Engineer: A histidine flanked by arginines marks this site on a bacterial LuxR family transcriptional regulator. The target sequence is: MVRNNKEIKLTDREKQVLSLLIDGYSNEEAADLLTLSRRTIEAHRSRIMLKTDMHDLPSLVKYGIKTGLTSVDSHRTHDQDDQVSA

The starting minibinder, 91 residues long, is: SEEFYKDWKAEDLQEFIEDLINSLVKQNPGSYATLAKDENGNWKVVLEYAPELAEEIRKEKKKVTKKLLKKMSKKELIKYADNALEFLDNQ

Backbone model:
């Protein structure tokens, strides 16, 4: 069996947290939106980075676009700020 | 590990564990989660497949889990969280 993970499997909660992270929400903002403690968000974030081996926001954004969790035109919706970058 | 959770409150660990268990159950349709002690006396997650189980019984099992978590020491909570994470990593 090939040892390289051919597929990264995030839980639904991890996908939710990742989507908020790559859209620019802080841990505190994500905690408020999901009705979780900041500690729980920190732990899920740590798991995302462990599973993806991606430890910086640009890499996570590229992953999110590749896997369909977000798009190139996506932007933060927390403040209703619709700044489109091309 | 114990170092990651060093400054966590027990309540934070309880909430995190509940979120992990919810994730496990959601990823395994028809299953519910219980707790059992291993040969070293440490709590571990057990998933049981019972798709015909009534929803009100599933809710009761979840309430029992919550009560057990509230009785665990912080050390027990950390070990149980690590077990649940290992379970999720091996799904």
């Amino acid at each position: 069996m090939v040892r390289n993970n051919k597929e990264i499997k995030l839980t639904d909660r991890e996908k939710q947290v990742l989507s908020l992270l790559i859209d620019g929400y802080s841990n505190e903002e994500a905690a408020d939106l999901l009705t979780l403690s900041r500690r729980t968000i920190e732990a899920h974030r740590s798991r995302i980075m462990l599973k993806t081996d991606m430890h910086d926001l640009p890499s996570l954004v590229k992953y999110g676009i590749k896997t369909g969790l977000t798009s190139v035109d996506s932007h933060r919706t927390h403040d209703q700020d619709d700044q489109v970058s091309a | 590990s114990e170092e990651f959770y060093k400054d966590w409150k027990a309540e934070d660990l309880q909430e995190f564990i509940e979120d992990l268990i919810n994730s496990l159950v959601k990823q395994n349709p028809g299953s519910y989660a219980t707790l059992a002690k291993d040969e070293n006396g440490n709590w571990k997650v057990v998933l049981e497949y019972a798709p015909e189980l009534a929803e009100e019984i599933r809710k009761e099992k979840k309430k029992v889990t919550k009560k057990l978590l509230k009785k665990m020491s912080k050390k027990e909570l950390i070990k149980y969280a690590d077990n649940a994470l290992e379970f999720l990593d091996n799904q």

Analyst: That histidine is target H44, touched by binder F16 and D19. All structures and binding outcomes here are computed predictions, with nothing measured experimentally.

Engineer: Binder K26 has no steady target contact, while D89 forms a salt bridge with target R47. With K26N/D89Q, would the complex be more or less stable?

Analyst: About equally stable, as modelled, so the start remains the working design. Q89 hydrogen-bonds to target K51 and binder L88 meets target T11, perhaps offsetting the lost bridge.

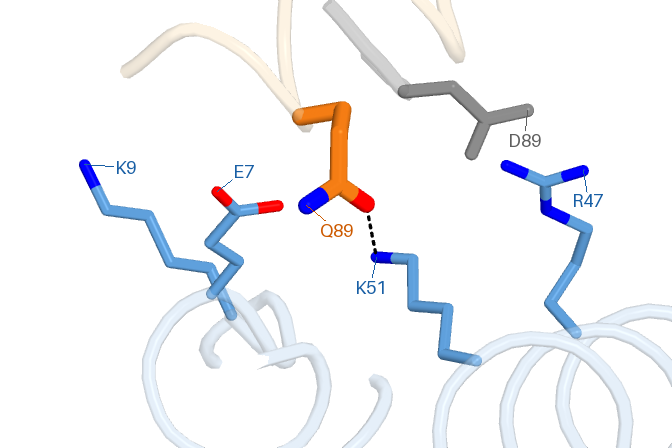
D89Q near target E7, K9, R47 and K51, with the old side chain gray, the new one orange and target residues blue. The close-ups each come from a single predicted structure, whose polar contacts are dashed; the discussion ignores those that don't recur across predictions.

Engineer: In the binder's first helix, D12 rests against target R39, and E15 hydrogen-bonds to the backbone of target S37. Does D12S/E15N make the binder less sticky?

Analyst: Yes, far less sticky in the prediction, with no reliable placement. Removing two acids beside an arginine may weaken electrostatic attraction.

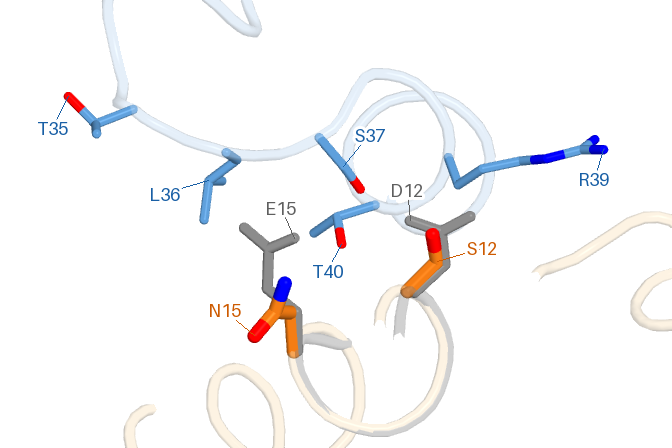
D12S/E15N overlaid on the earlier pose, near target S37 and R39.

Engineer: Binder V25 and K61, in the first and second helices, lack steady target contacts. True or false: V25E/K61R would boost affinity.

Analyst: False; predicted affinity drops sharply. The bound arrangement becomes uncertain, and the contacts don't explain why.

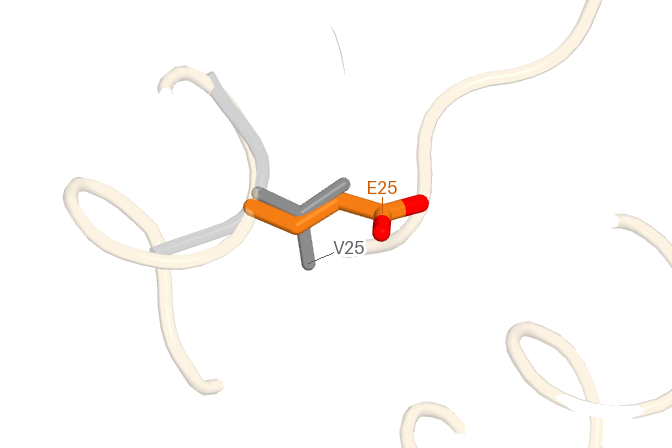
V25E overlaid on the earlier pose, with no target residue close enough to draw.

Engineer: Binder loop residue W8 lies against target R39 and A43, while E55 has no steady partner there. Would you expect W8F/E55K to help engagement?

Analyst: No, it is predicted to hinder engagement greatly. No dependable pose emerges, and I cannot separate the smaller ring from the charge reversal in the second helix.

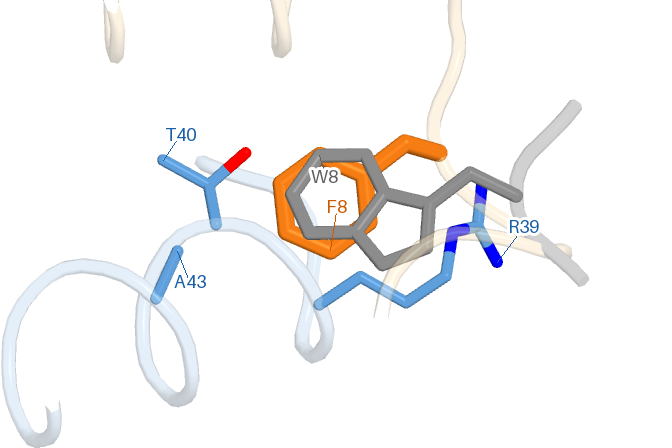
W8F near target R39, T40 and A43.

Engineer: L85, in the binder's third helix, leans on target R47. Is L85Q expected to enhance or reduce affinity?

Analyst: It is expected to enhance it, and this mutant becomes the working design. Q85 still meets R47, and binder L88 gains target T11. A polar amide may suit these charged surroundings better than leucine.

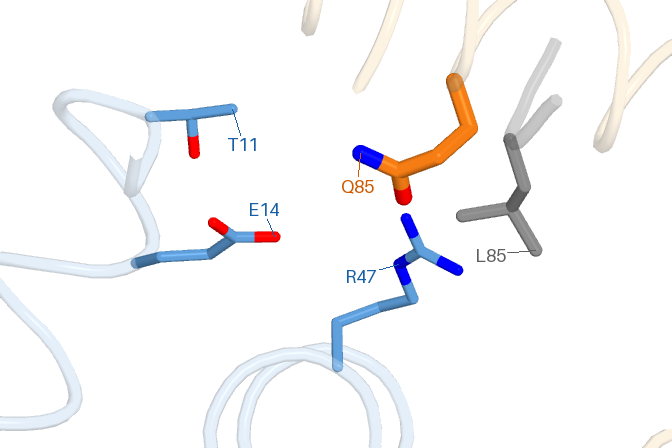
L85Q near target T11, E14 and R47.

Engineer: Binder W8 still touches target R39 and A43, and second-helix K62 has no steady contact. Would W8F/K62R make the complex more or less stable?

Analyst: Much less stable, by prediction. F8 keeps A43 but loses R39, although binder F4 reaches target R47 and binder E15 gains a hydrogen bond to target S37. Losing R39 may matter, but neither substitution is isolated.

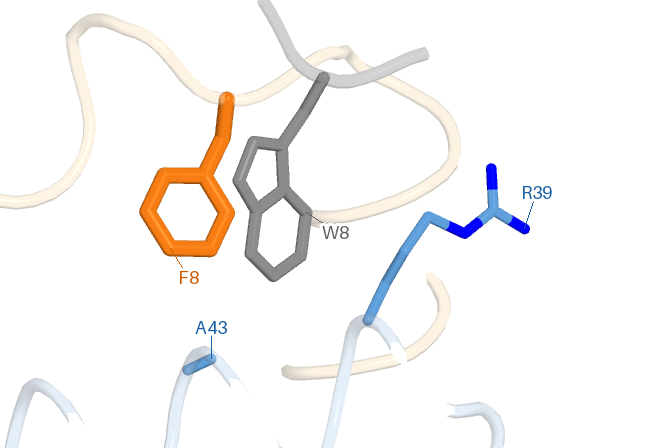
W8F near target R39 and A43.

Engineer: W8E/Q85H replaces that same tryptophan and the glutamine against target R47. Does the binder become less sticky?

Analyst: Yes, it is computed to be far less sticky, without a trustworthy pose. Glutamate may be a poor replacement for a ring over target A43, though the histidine could also contribute.

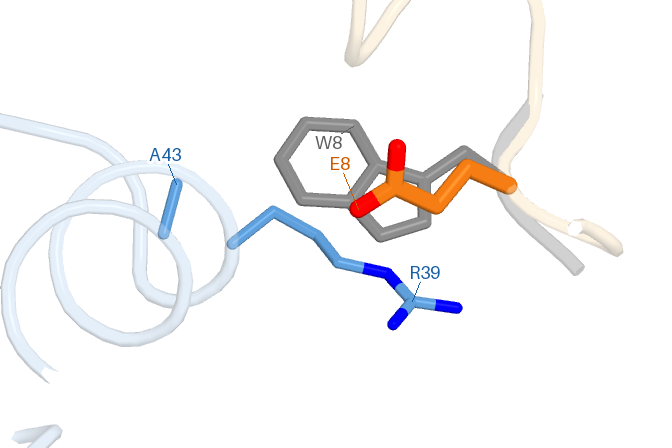
W8E overlaid on the earlier pose, near target R39 and A43.

Engineer: Binder Q27 only grazes target D12, and Q85 contacts target R47. True or false: Q27K/Q85E would boost affinity.

Analyst: False; modelled affinity falls steeply, and placement is uncertain. One possibility is that E85 repels nearby target E14.

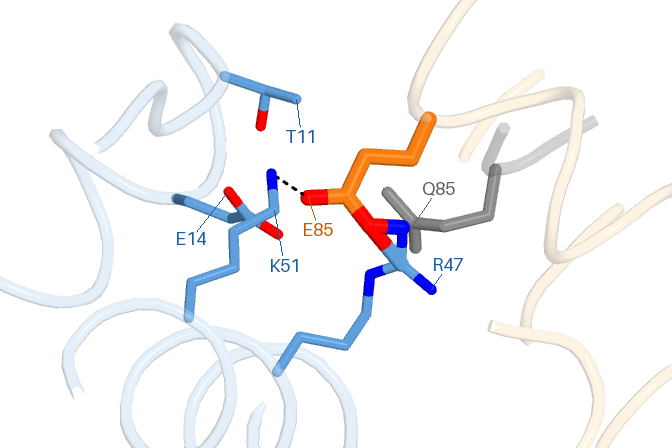
Q85E near target T11, E14, R47 and K51.

Engineer: Binder E15 contacts target S37, while F16 covers target T40, A43 and H44. Would E15P/F16Q help engagement?

Analyst: No, the prediction is a severe hindrance, with no clear binding mode. Proline may distort the first helix, and glutamine gives up aromatic packing.

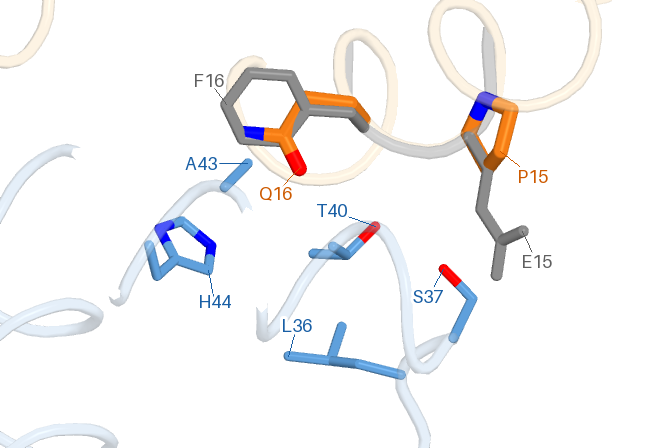
E15P/F16Q overlaid on the earlier pose, near target S37, T40, A43 and H44.

Engineer: E15Y/Q85T changes the binder's partners for target S37 and R47. Is it affinity-enhancing or affinity-reducing?

Analyst: Expected to be strongly reducing. With no reliable pose, I can only suggest that tyrosine fits poorly beside S37, or that short, branched threonine suits the third helix less well.

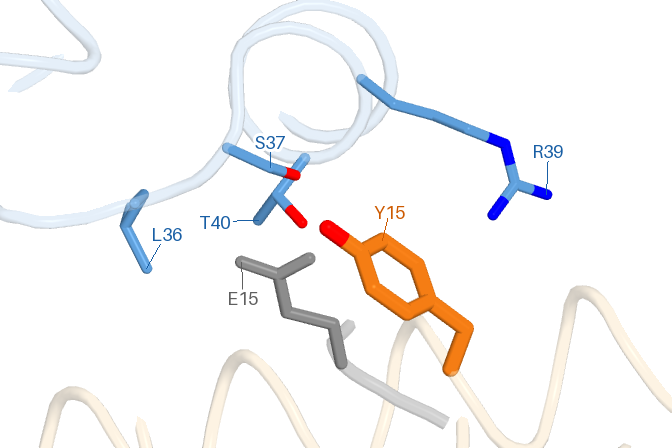
E15Y near target L36, S37, R39 and T40.

Engineer: Binder W8 and F16 share target A43, with W8 also on R39 and F16 on T40 and H44. If W8F/F16Y went in, would the complex be more or less stable?

Analyst: More stable, as predicted, and both join L85Q in the working design. F8 holds R39 and A43, and Y16 touches A43 and H44. Binder F4 trades A43 for target R47, and binder Y5 hydrogen-bonds to R47 as D89 loses its bridge there. Binder E15 gains a hydrogen bond to target S37.

Since W8F fares badly in its other pairings, Y16 may support a loop arrangement that suits the smaller ring, though F16Y never appears alone.

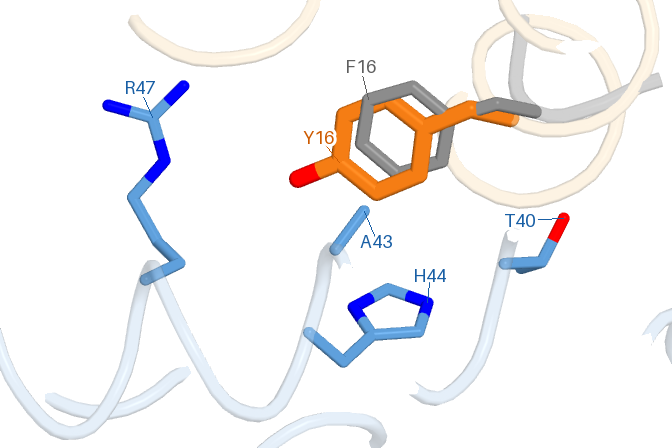
F16Y near target T40, A43, H44 and R47.

Engineer: Binder F4 now lies against target S46 and R47, and L88 against target T11. Is the F4M/L88I mutant less sticky?

Analyst: Yes, far less sticky, as modelled. M4 keeps both contacts, but I88 only brushes T11. Binder Y5 loses its hydrogen bond to R47, while the D89 bridge returns. Looser packing at T11 or a shifted loop could be responsible.

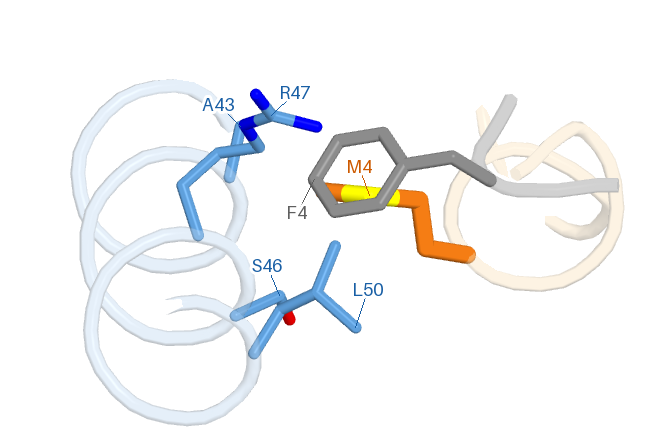
F4M near target A43, S46, R47 and L50.

Engineer: Binder F8 sits against target R39 and A43. True or false: F8Q would boost affinity.

Analyst: False; computed affinity goes far down, leaving no convincing pose. This lone substitution suggests that the alanine and the arginine's hydrocarbon stem need a broad nonpolar partner.

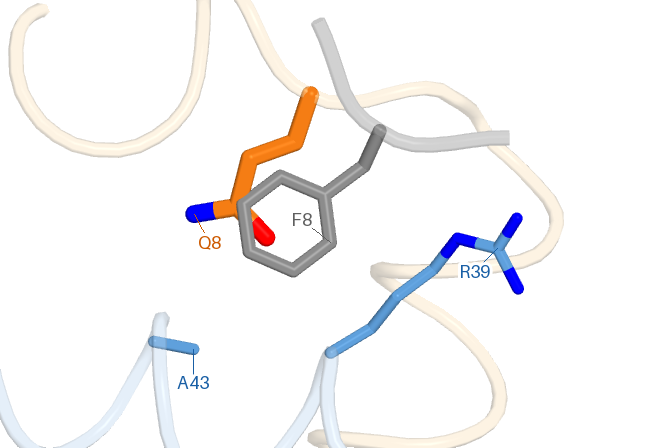
F8Q near target R39 and A43.

Engineer: In the binder's first helix, S23 scarcely reaches target R13, and K26 has no steady contact. Would you expect S23T/K26S to help engagement?

Analyst: Yes, it is predicted to help, and both enter the working design. T23 settles against R13, binder Q27 hydrogen-bonds to the backbone of target D12, and S26 has no lasting contact. Threonine's extra methyl may improve packing, although the gain belongs to the pair.

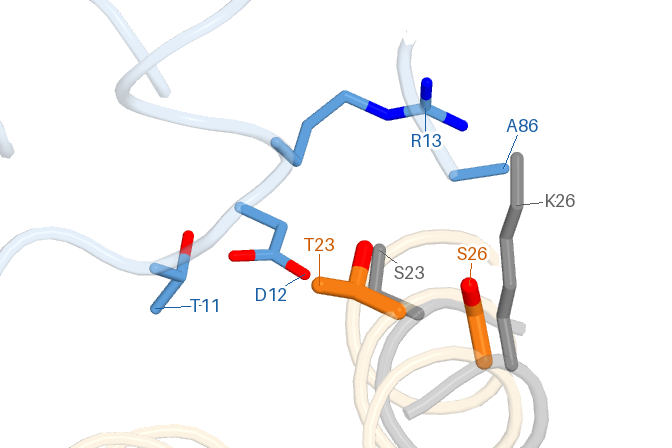
S23T/K26S near target T11, D12, R13 and A86.

Engineer: Binder F4 touches target S46 and R47, and Y16 touches target A43 and H44. Is F4Y/Y16N expected to enhance or reduce affinity?

Analyst: Expected to reduce it greatly, with the pose unresolved. Asparagine probably cannot fill the ring's space at H44, though the added hydroxyl at position 4 may also interfere.

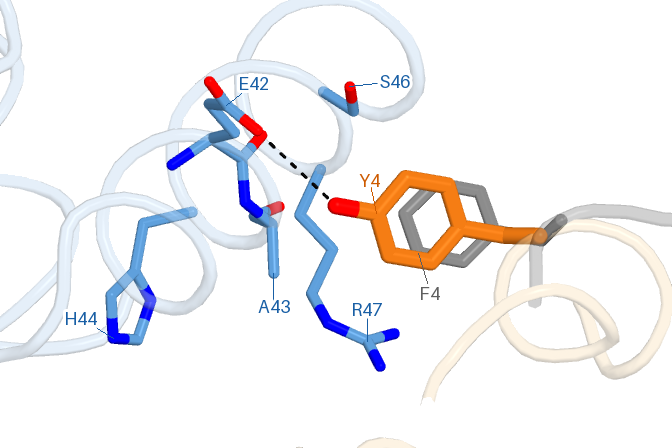
F4Y near target A43, H44, S46 and R47.

Engineer: Binder A50 is in a loop with no steady target contact. Would A50S leave the complex more or less stable?

Analyst: About equally stable in the prediction, so it is not kept. Serine makes no steady contact either, which probably explains the indifference.

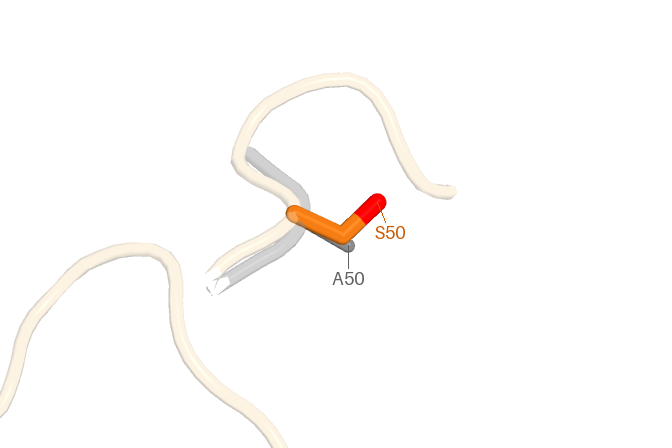
A50S, with no target residue close enough to draw.

Engineer: Which design is best overall?

Analyst: The one carrying W8F/F16Y/S23T/K26S/L85Q. It is predicted to bind far better than the start, with a confidently modelled interface: SEEFYKDFKAEDLQEYIEDLINTLVSQNPGSYATLAKDENGNWKVVLEYAPELAEEIRKEKKKVTKKLLKKMSKKELIKYADNAQEFLDNQ

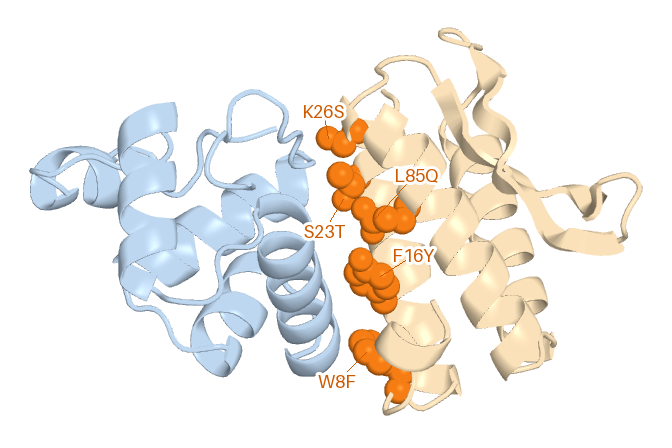
The final complex, with the target pale blue, the binder pale orange and side chains that differ from the start as orange spheres.

Engineer: What does this target want from a binder?

Analyst: The predictions favor aromatic rings along the target helix: binder F8 on R39 and A43, Y16 on A43 and H44, F4 on S46 and R47, and Y5 hydrogen-bonding to R47. Phenylalanine at position 8 is favored only alongside Y16.

They also favor acids beside those rings. Binder D12 bridges to target R39, and E15 hydrogen-bonds to target S37. Binder D19 links target R13 and H44, though no mutant probes it.

At the edges, they favor uncharged side chains: binder T23 on target R13, Q27 on target D12, L88 on target T11, and Q85 against target R47 while hydrogen-bonding to target E14. The binder's D89 bridge to R47 appears dispensable.

They disfavor nonaromatic polar residues at binder positions 8 and 16, removing the acids at 12 and 15, and replacing F4 or Q85. Apart from F8Q, those warnings rest on paired substitutions.